# Substitutions in a nanobody against a Nocardia phage tail assembly protein

The starting design was a nanobody modelled with all three of its binding loops (CDRs) against a phage tail assembly protein from Nocardia.

Target sequence: MTSPAAGKFAQPAPVKDDFTYTVDGTDIVLPSLSYLKPGLVRRIRRLGDVDAMYTLLELSLTVDALAALDEMEPDAYHEFLEAWRAHSGLSLGES

Starting nanobody: EVQLVESGGGVVQPGGSLRLSCAASGFPLDENANYWYRQAAGIERELIASITLTGETSYVDSVKGRFTISRDNSENTMYLQMNSLRAEDTGLYYCAAFWLGSRGLQLYWGQGTLVTVSS

In silico complex, binder last:
Amino acid sequence: MTSPAAGKFAQPAPVKDDFTYTVDGTDIVLPSLSYLKPGLVRRIRRLGDVDAMYTLLELSLTVDALAALDEMEPDAYHEFLEAWRAHSGLSLGES
Amino acid sequence: EVQLVESGGGVVQPGGSLRLSCAASGFPLDENANYWYRQAAGIERELIASITLTGETSYVDSVKGRFTISRDNSENTMYLQMNSLRAEDTGLYYCAAFWLGSRGLQLYWGQGTLVTVSS
Repeated sequence: MTSPAAGKFAQPAPVKDDFTYTVDGTDIVLPSLSYLKPGLVRRIRRLGDVDAMYTLLELSLTVDALAALDEMEPDAYHEFLEAWRAHSGLSLGES
Repeated sequence: EVQLVESGGGVVQPGGSLRLSCAASGFPLDENANYWYRQAAGIERELIASITLTGETSYVDSVKGRFTISRDNSENTMYLQMNSLRAEDTGLYYCAAFWLGSRGLQLYWGQGTLVTVSS
């Protein structure tokens, strides 16, 4: 039994614009994870998930932004990562 | 082959300007973080300017307001515009870029271009 798609499914679309976030007055700008260039995706997918994430941070953040990130409390850091994944349309709870 | 080639160095008087170029081949600059470093005689090489994957820029205090990093993605080239030059800016200027290759993230360097600020 298939449901006709008369109405749209209520799924969040990935936001393609850069993700912005502020840590103690320092602006952090990161790319949307669902909108990375395919060549970059192929290279980072060979890494473990943690290594891939830190590689993207290193490539995307200024020195000042990295310093601000390095000083975050762990709970705030995890909230930051969850916000970035949500912006990118990556389901965190399931997801 | 991954290669970075700087150009534009030279001799200039204090208060003058120079524009350095760094042409990349073998990889796209705009998929990576890119940097300008400088090295004066007898001193460690220092980072002076950076531009990120997303185009965000950063500078050390000694060059803020005088130097501008930029990137032209169609030419796969980045630039350092240096204004209001001082004798302390004399040194060998290197461009550098990260590239994630088969052996991991590595920093690639050009050979450097000499900037001399003297009266």

Residues are numbered sequentially along each chain, without an antibody numbering scheme. CDR1 formed salt bridges with target Lys37 and Arg43. CDR2 lay along target Leu59 to Thr62, where a helix ends, and reached the strand at Val29 and Leu30. CDR3 rested on a largely helical surface that included target Arg43, Glu58 and Leu59. All structures were model-generated, and the binding effects were predicted from them rather than measured.

## 1. p.Leu53Tyr

In CDR2, Leu53 touched target Pro31, Leu59 and Ser60, and shared a backbone hydrogen bond with Leu59. Modeling suggested that, upon p.Leu53Tyr, the binder lost affinity, so the starting design remained the parent, the best design so far. The variant could not be placed reliably, but an aromatic ring may be too bulky here.

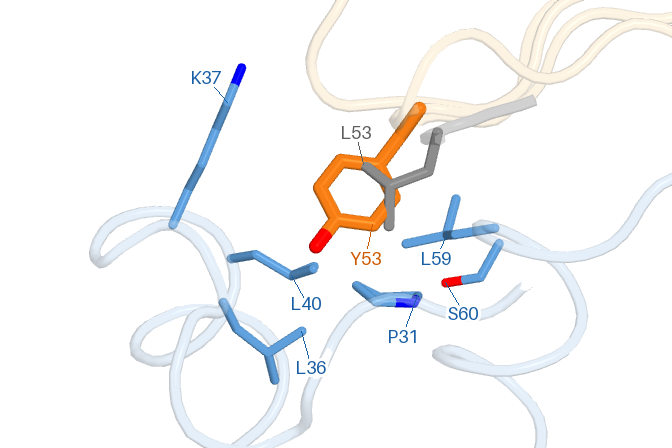
Binder p.Leu53Tyr, with the old side chain gray, the new one orange and target residues, including Pro31, Leu59 and Ser60, blue. Only one of the repeated predictions is pictured each time, with dashes for its possible hydrogen bonds; the text goes by what most predictions agree on, which may be fewer bonds.

## 2. p.Leu53Pro

The same leucine, hydrogen-bonded to target Leu59, became proline. With this substitution, predicted affinity fell steeply, and the parent was kept. No dependable pose emerged. Proline restricts the backbone and lacks an amide hydrogen, either of which could disturb the pairing with the target.

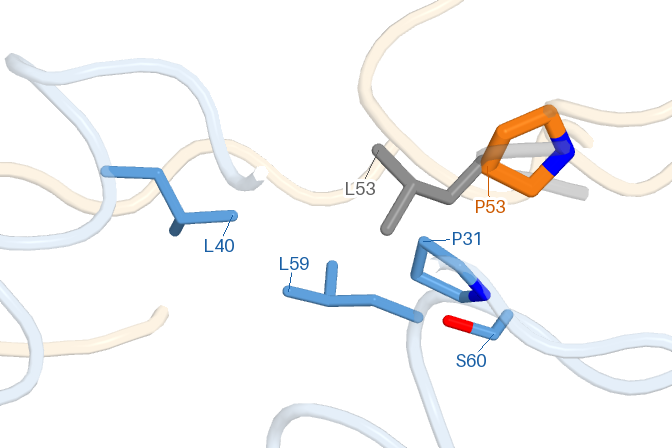
Binder p.Leu53Pro beside target Pro31, Leu40, Leu59 and Ser60.

## 3. p.Phe98Lys

Phe98 in CDR3 rested against target Leu59. According to the prediction, the p.Phe98Lys variant bound better than the parent, which it replaced. Lysine kept the Leu59 contact and added a salt bridge to target Glu58. It probably suited the site because its hydrocarbon stem could cover the leucine while its charged tip reached the acid.

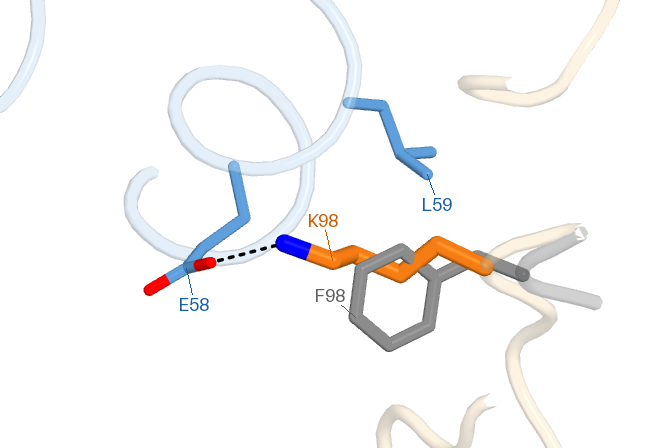
Binder p.Phe98Lys with target Glu58 and Leu59.

## 4. p.Tyr35Asn and p.Thr57Arg

This step changed CDR1 Tyr35, which grazed target Glu58, and CDR2 Thr57, which grazed target Thr62. Modeling suggested that the binder lost affinity, and the pair was dropped. Neither new residue held a steady contact, and binder Thr52 lost its hydrogen bond to the backbone of target Ser60. That indirect loss may explain the result, though it could not be assigned to either substitution.

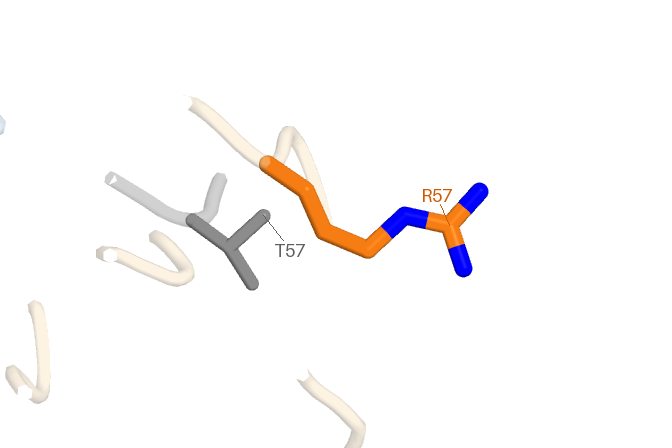
Binder p.Thr57Arg, with no target residue close enough to draw.

## 5. p.Lys98Ile

Binder Lys98 paired with target Glu58 and leaned on Leu59. When isoleucine took its place, computed affinity dropped sharply, so lysine stayed. The variant's pose was uncertain, but a short, branched, uncharged side chain cannot form the salt bridge, which was probably part of the cost.

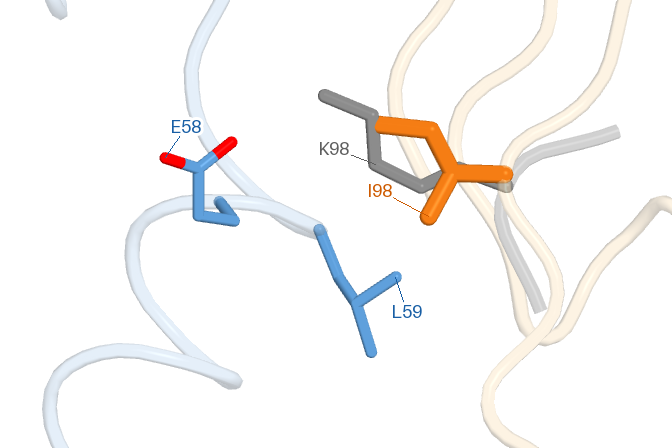
Binder p.Lys98Ile with target Glu58 and Leu59.

## 6. p.Thr52Asn and p.Lys98Phe

CDR2 Thr52 lay against target Ser60, Leu61 and Thr62 and hydrogen-bonded to the Ser60 backbone, while binder Lys98 paired with target Glu58. The double variant was predicted to bind far worse than the parent and was discarded. It gave no trustworthy pose. Reversing step 3 probably contributed, but the effect of the asparagine alone remained unknown.

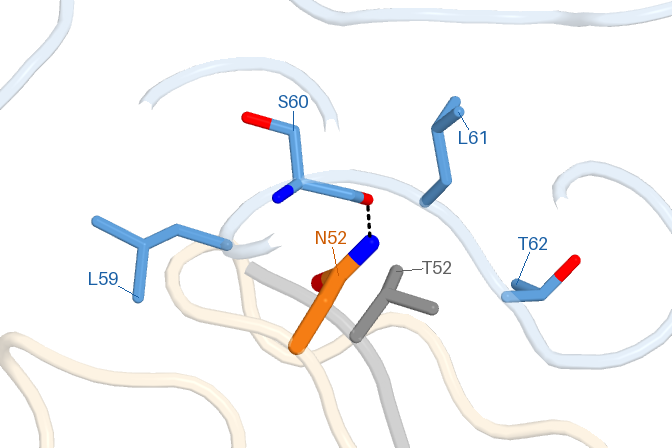
Binder p.Thr52Asn beside target Leu59, Ser60, Leu61 and Thr62.

## 7. p.Gly101Glu

Gly101 in CDR3 only brushed target Arg46. Modeling suggested that, upon p.Gly101Glu, the binder retained its affinity, and the parent stood. The glutamate found no lasting partner, which may be why its charge mattered little. Elsewhere, binder Glu31 gained a backbone hydrogen bond to target Arg43 without evident benefit.

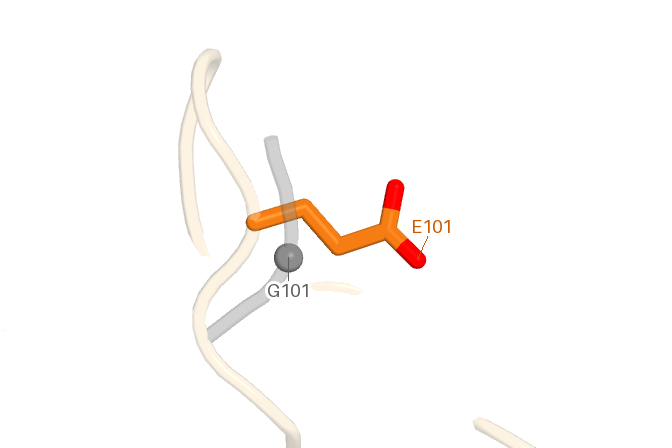
Binder p.Gly101Glu, with no target residue near enough to show.

## 8. p.Leu53Ile and p.Ser58Tyr

In the parent's CDR2, Leu53 contacted target Pro31, Leu40, Leu59 and Ser60, and Ser58 touched target Thr62. With both substitutions made, predicted affinity climbed, and this variant became the parent. Ile53 kept the backbone bond and the packing at target Leu59 and Ser60 but gave up Pro31 and Leu40. Tyr58 spread across target Thr62, Val63 and Asp64. The ring's wider coverage is a plausible explanation, although this step did not separate the two changes.

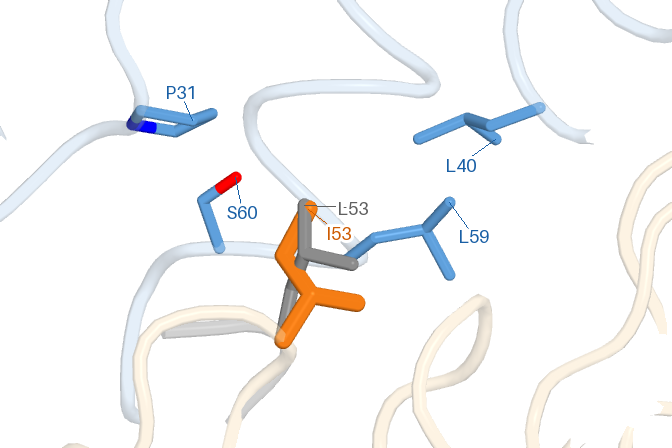
Binder p.Leu53Ile among target Pro31, Leu40, Leu59 and Ser60.

## 9. p.Ile53Val

Binder Ile53, set against target Leu59 and Ser60, was shortened by one carbon to valine. According to the prediction, the variant bound far worse than the parent, so isoleucine stayed. Valine kept the same partners and backbone bond, while binder Glu31 lost its packing against target Leu40. A smaller side chain may fit more loosely, but the contacts hardly explain so large a loss.

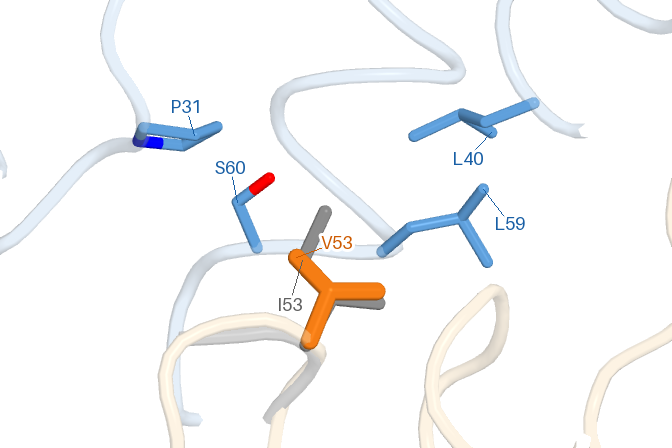
Binder p.Ile53Val among target Pro31, Leu40, Leu59 and Ser60.

## 10. p.Asn32Met and p.Tyr35Glu

In CDR1, Asn32 and Tyr35 made glancing contact with target Leu59 and Glu58, respectively. Modeling suggested that the binder retained its affinity with both replaced, and neither change was carried forward. Met32 still only skimmed Leu59, and Glu35 had no stable contact. Binder Glu31 lost its contact with target Gly39 and its hydrogen bond to the Leu40 backbone, and binder Lys98 came away from target Leu59, apparently at little net cost.

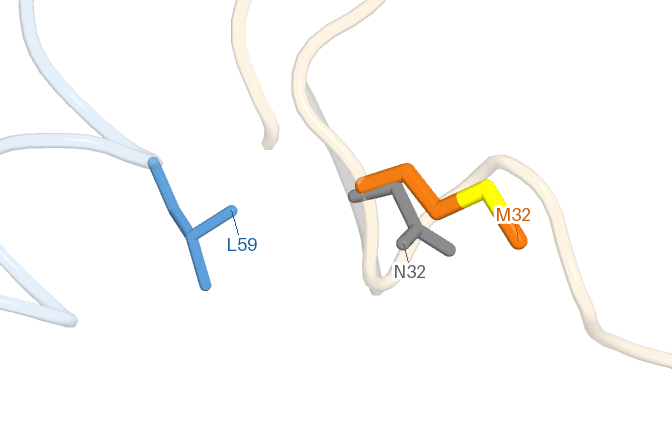
Binder p.Asn32Met near target Leu59.

## 11. p.Tyr58Leu and p.Lys98Asn

Binder Tyr58 covered target Thr62 to Asp64, and binder Lys98 engaged target Glu58 and Leu59. With the two substitutions, computed affinity declined, and the parent was retained. Leu58 missed target Val63, while Asn98 kept Leu59 but had no salt bridge. Either loss, or both, could have been responsible.

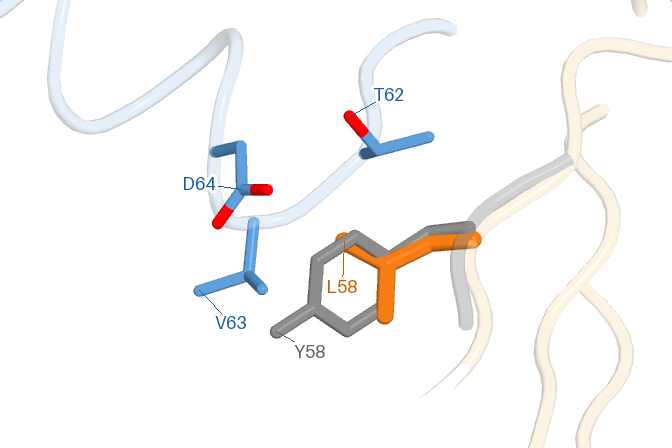
Binder p.Tyr58Leu with target Thr62, Val63 and Asp64.

## 12. p.Thr57Arg

Binder Thr57, in marginal contact with target Thr62, was now changed alone. The p.Thr57Arg variant was predicted to bind about as well as the parent and was not adopted. Arginine likewise only grazed Thr62. This hints that the loss in step 4 came from p.Tyr35Asn or the combination, although the parent had changed since then.

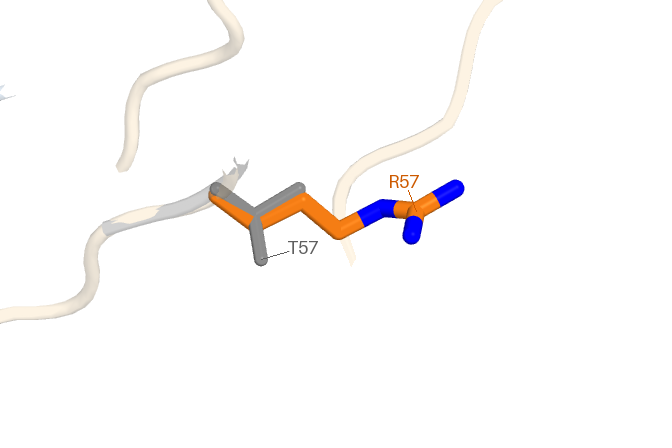
Binder p.Thr57Arg, with no target residue within drawing distance.

## 13. p.Thr54Lys

Thr54 in CDR2 nestled against target Asp18, Val29, Leu30 and Pro31. Modeling suggested that, upon p.Thr54Lys, the binder lost much of its affinity, so threonine stayed. Lysine formed a salt bridge with Asp18 and kept Pro31, but left Val29 and Leu30, and binder Asp30 stopped packing against target Lys37. The new charge pair apparently could not make up for a poorer fit against the strand.

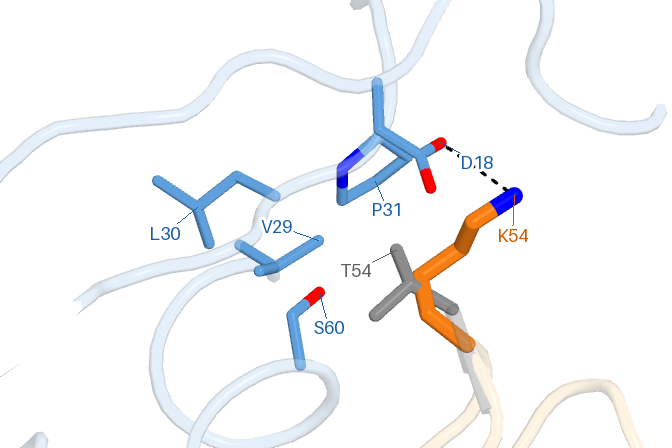
Binder p.Thr54Lys with target Asp18, Val29, Leu30 and Pro31.

## 14. p.Trp99Asp

Trp99 in CDR3 lay against target Arg43. With aspartate there, predicted affinity was preserved, and the parent was unchanged. Asp99 formed a salt bridge with the same arginine. Arginine can partner either an aromatic ring or a carboxylate, and here the two seemed roughly interchangeable.

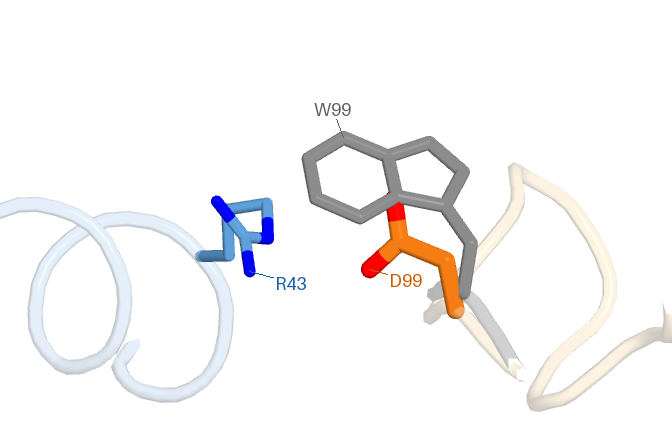
Binder p.Trp99Asp beside target Arg43.

## 15. p.Thr54Leu and p.Tyr58Ser

Binder Thr54 touched target Asp18 and Val29 to Pro31, while binder Tyr58 spanned target Thr62 to Asp64. According to the prediction, the double variant bound worse than the parent, and it was set aside. Leu54 kept threonine's partners, whereas Ser58 reached only Thr62. The contacts point toward the missing ring, but a cost from leucine could not be excluded.

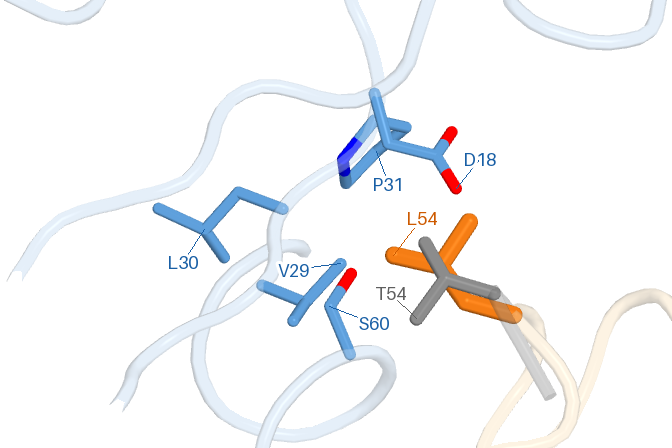
Binder p.Thr54Leu with target Asp18, Val29, Leu30 and Pro31.

## 16. p.Asn32Ser

Asn32 in CDR1 scarcely reached target Leu59. Modeling suggested that, upon p.Asn32Ser, the binder gained affinity, making this the new parent. Serine's own contact was just as faint. Binder Leu100 gained a backbone hydrogen bond to target Arg43, while binder Glu31 and Thr54 lost touch with target Gly39 and Val29, respectively. The benefit was probably indirect, perhaps from the loops settling differently around a smaller residue.

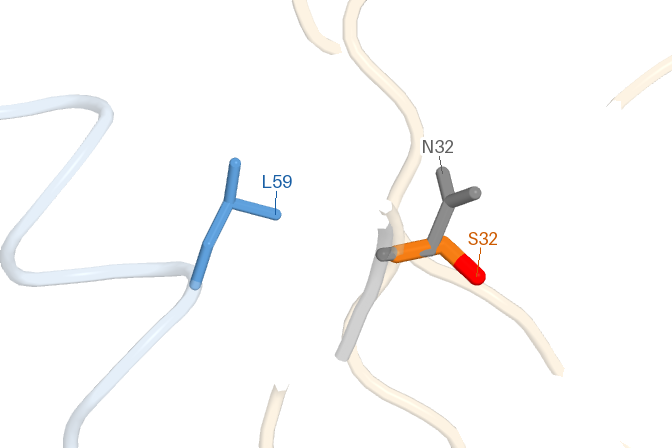
Binder p.Asn32Ser near target Leu59.

## 17. p.Tyr58Ile

Binder Tyr58 lay over target Thr62, Val63 and Asp64. When it alone became isoleucine, predicted affinity fell, and tyrosine was kept. Ile58 held Thr62 and Asp64 but missed Val63, as leucine had, suggesting that this patch favors the reach of a broad ring.

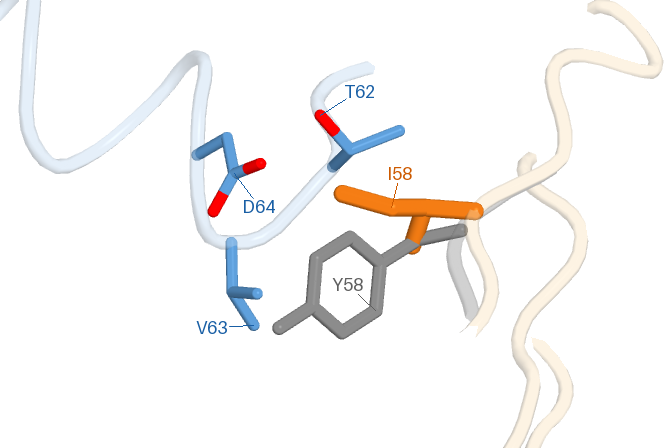
Binder p.Tyr58Ile with target Thr62, Val63 and Asp64.

## The final design and what the target favors

The best design overall came from step 16 and carried p.Asn32Ser, p.Leu53Ile, p.Ser58Tyr and p.Phe98Lys. It was predicted to bind far better than the start, with a confidently modelled interface.

Final nanobody: EVQLVESGGGVVQPGGSLRLSCAASGFPLDESANYWYRQAAGIERELIASITITGETYYVDSVKGRFTISRDNSENTMYLQMNSLRAEDTGLYYCAAKWLGSRGLQLYWGQGTLVTVSS

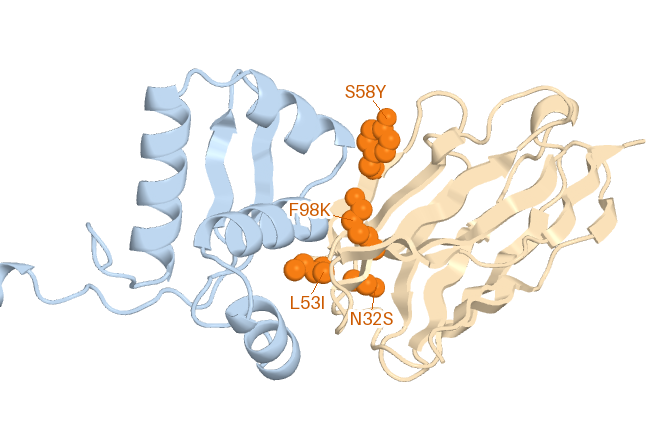
The final complex, with the target pale blue, the binder pale orange and side chains that differ from the start as orange spheres.

The predictions favored a closely fitted CDR2. Binder Thr52 and Ile53 hydrogen-bonded to the target backbone at Ser60 and Leu59, the compact Thr54 sat against target Leu30 and Pro31, and the aromatic Tyr58 covered target Thr62 to Asp64. In CDR3, they favored lysine at position 98, opposite target Glu58, and in CDR1, serine at position 32. The binder's acidic Asp30 and Glu31 met target Lys37 and Arg43, and its Leu100 and Leu105 supplied hydrophobic packing, though none of these was varied.

Binder positions 57, 99 and 101 tolerated the single substitutions tried without improving. The predictions argued against tyrosine, proline or valine in place of leucine or isoleucine at binder position 53, against lysine at 54, and against giving up the ring at 58 or the positive charge at 98. A new salt bridge was not enough in itself: it was favored at position 98, where it came with the existing packing intact.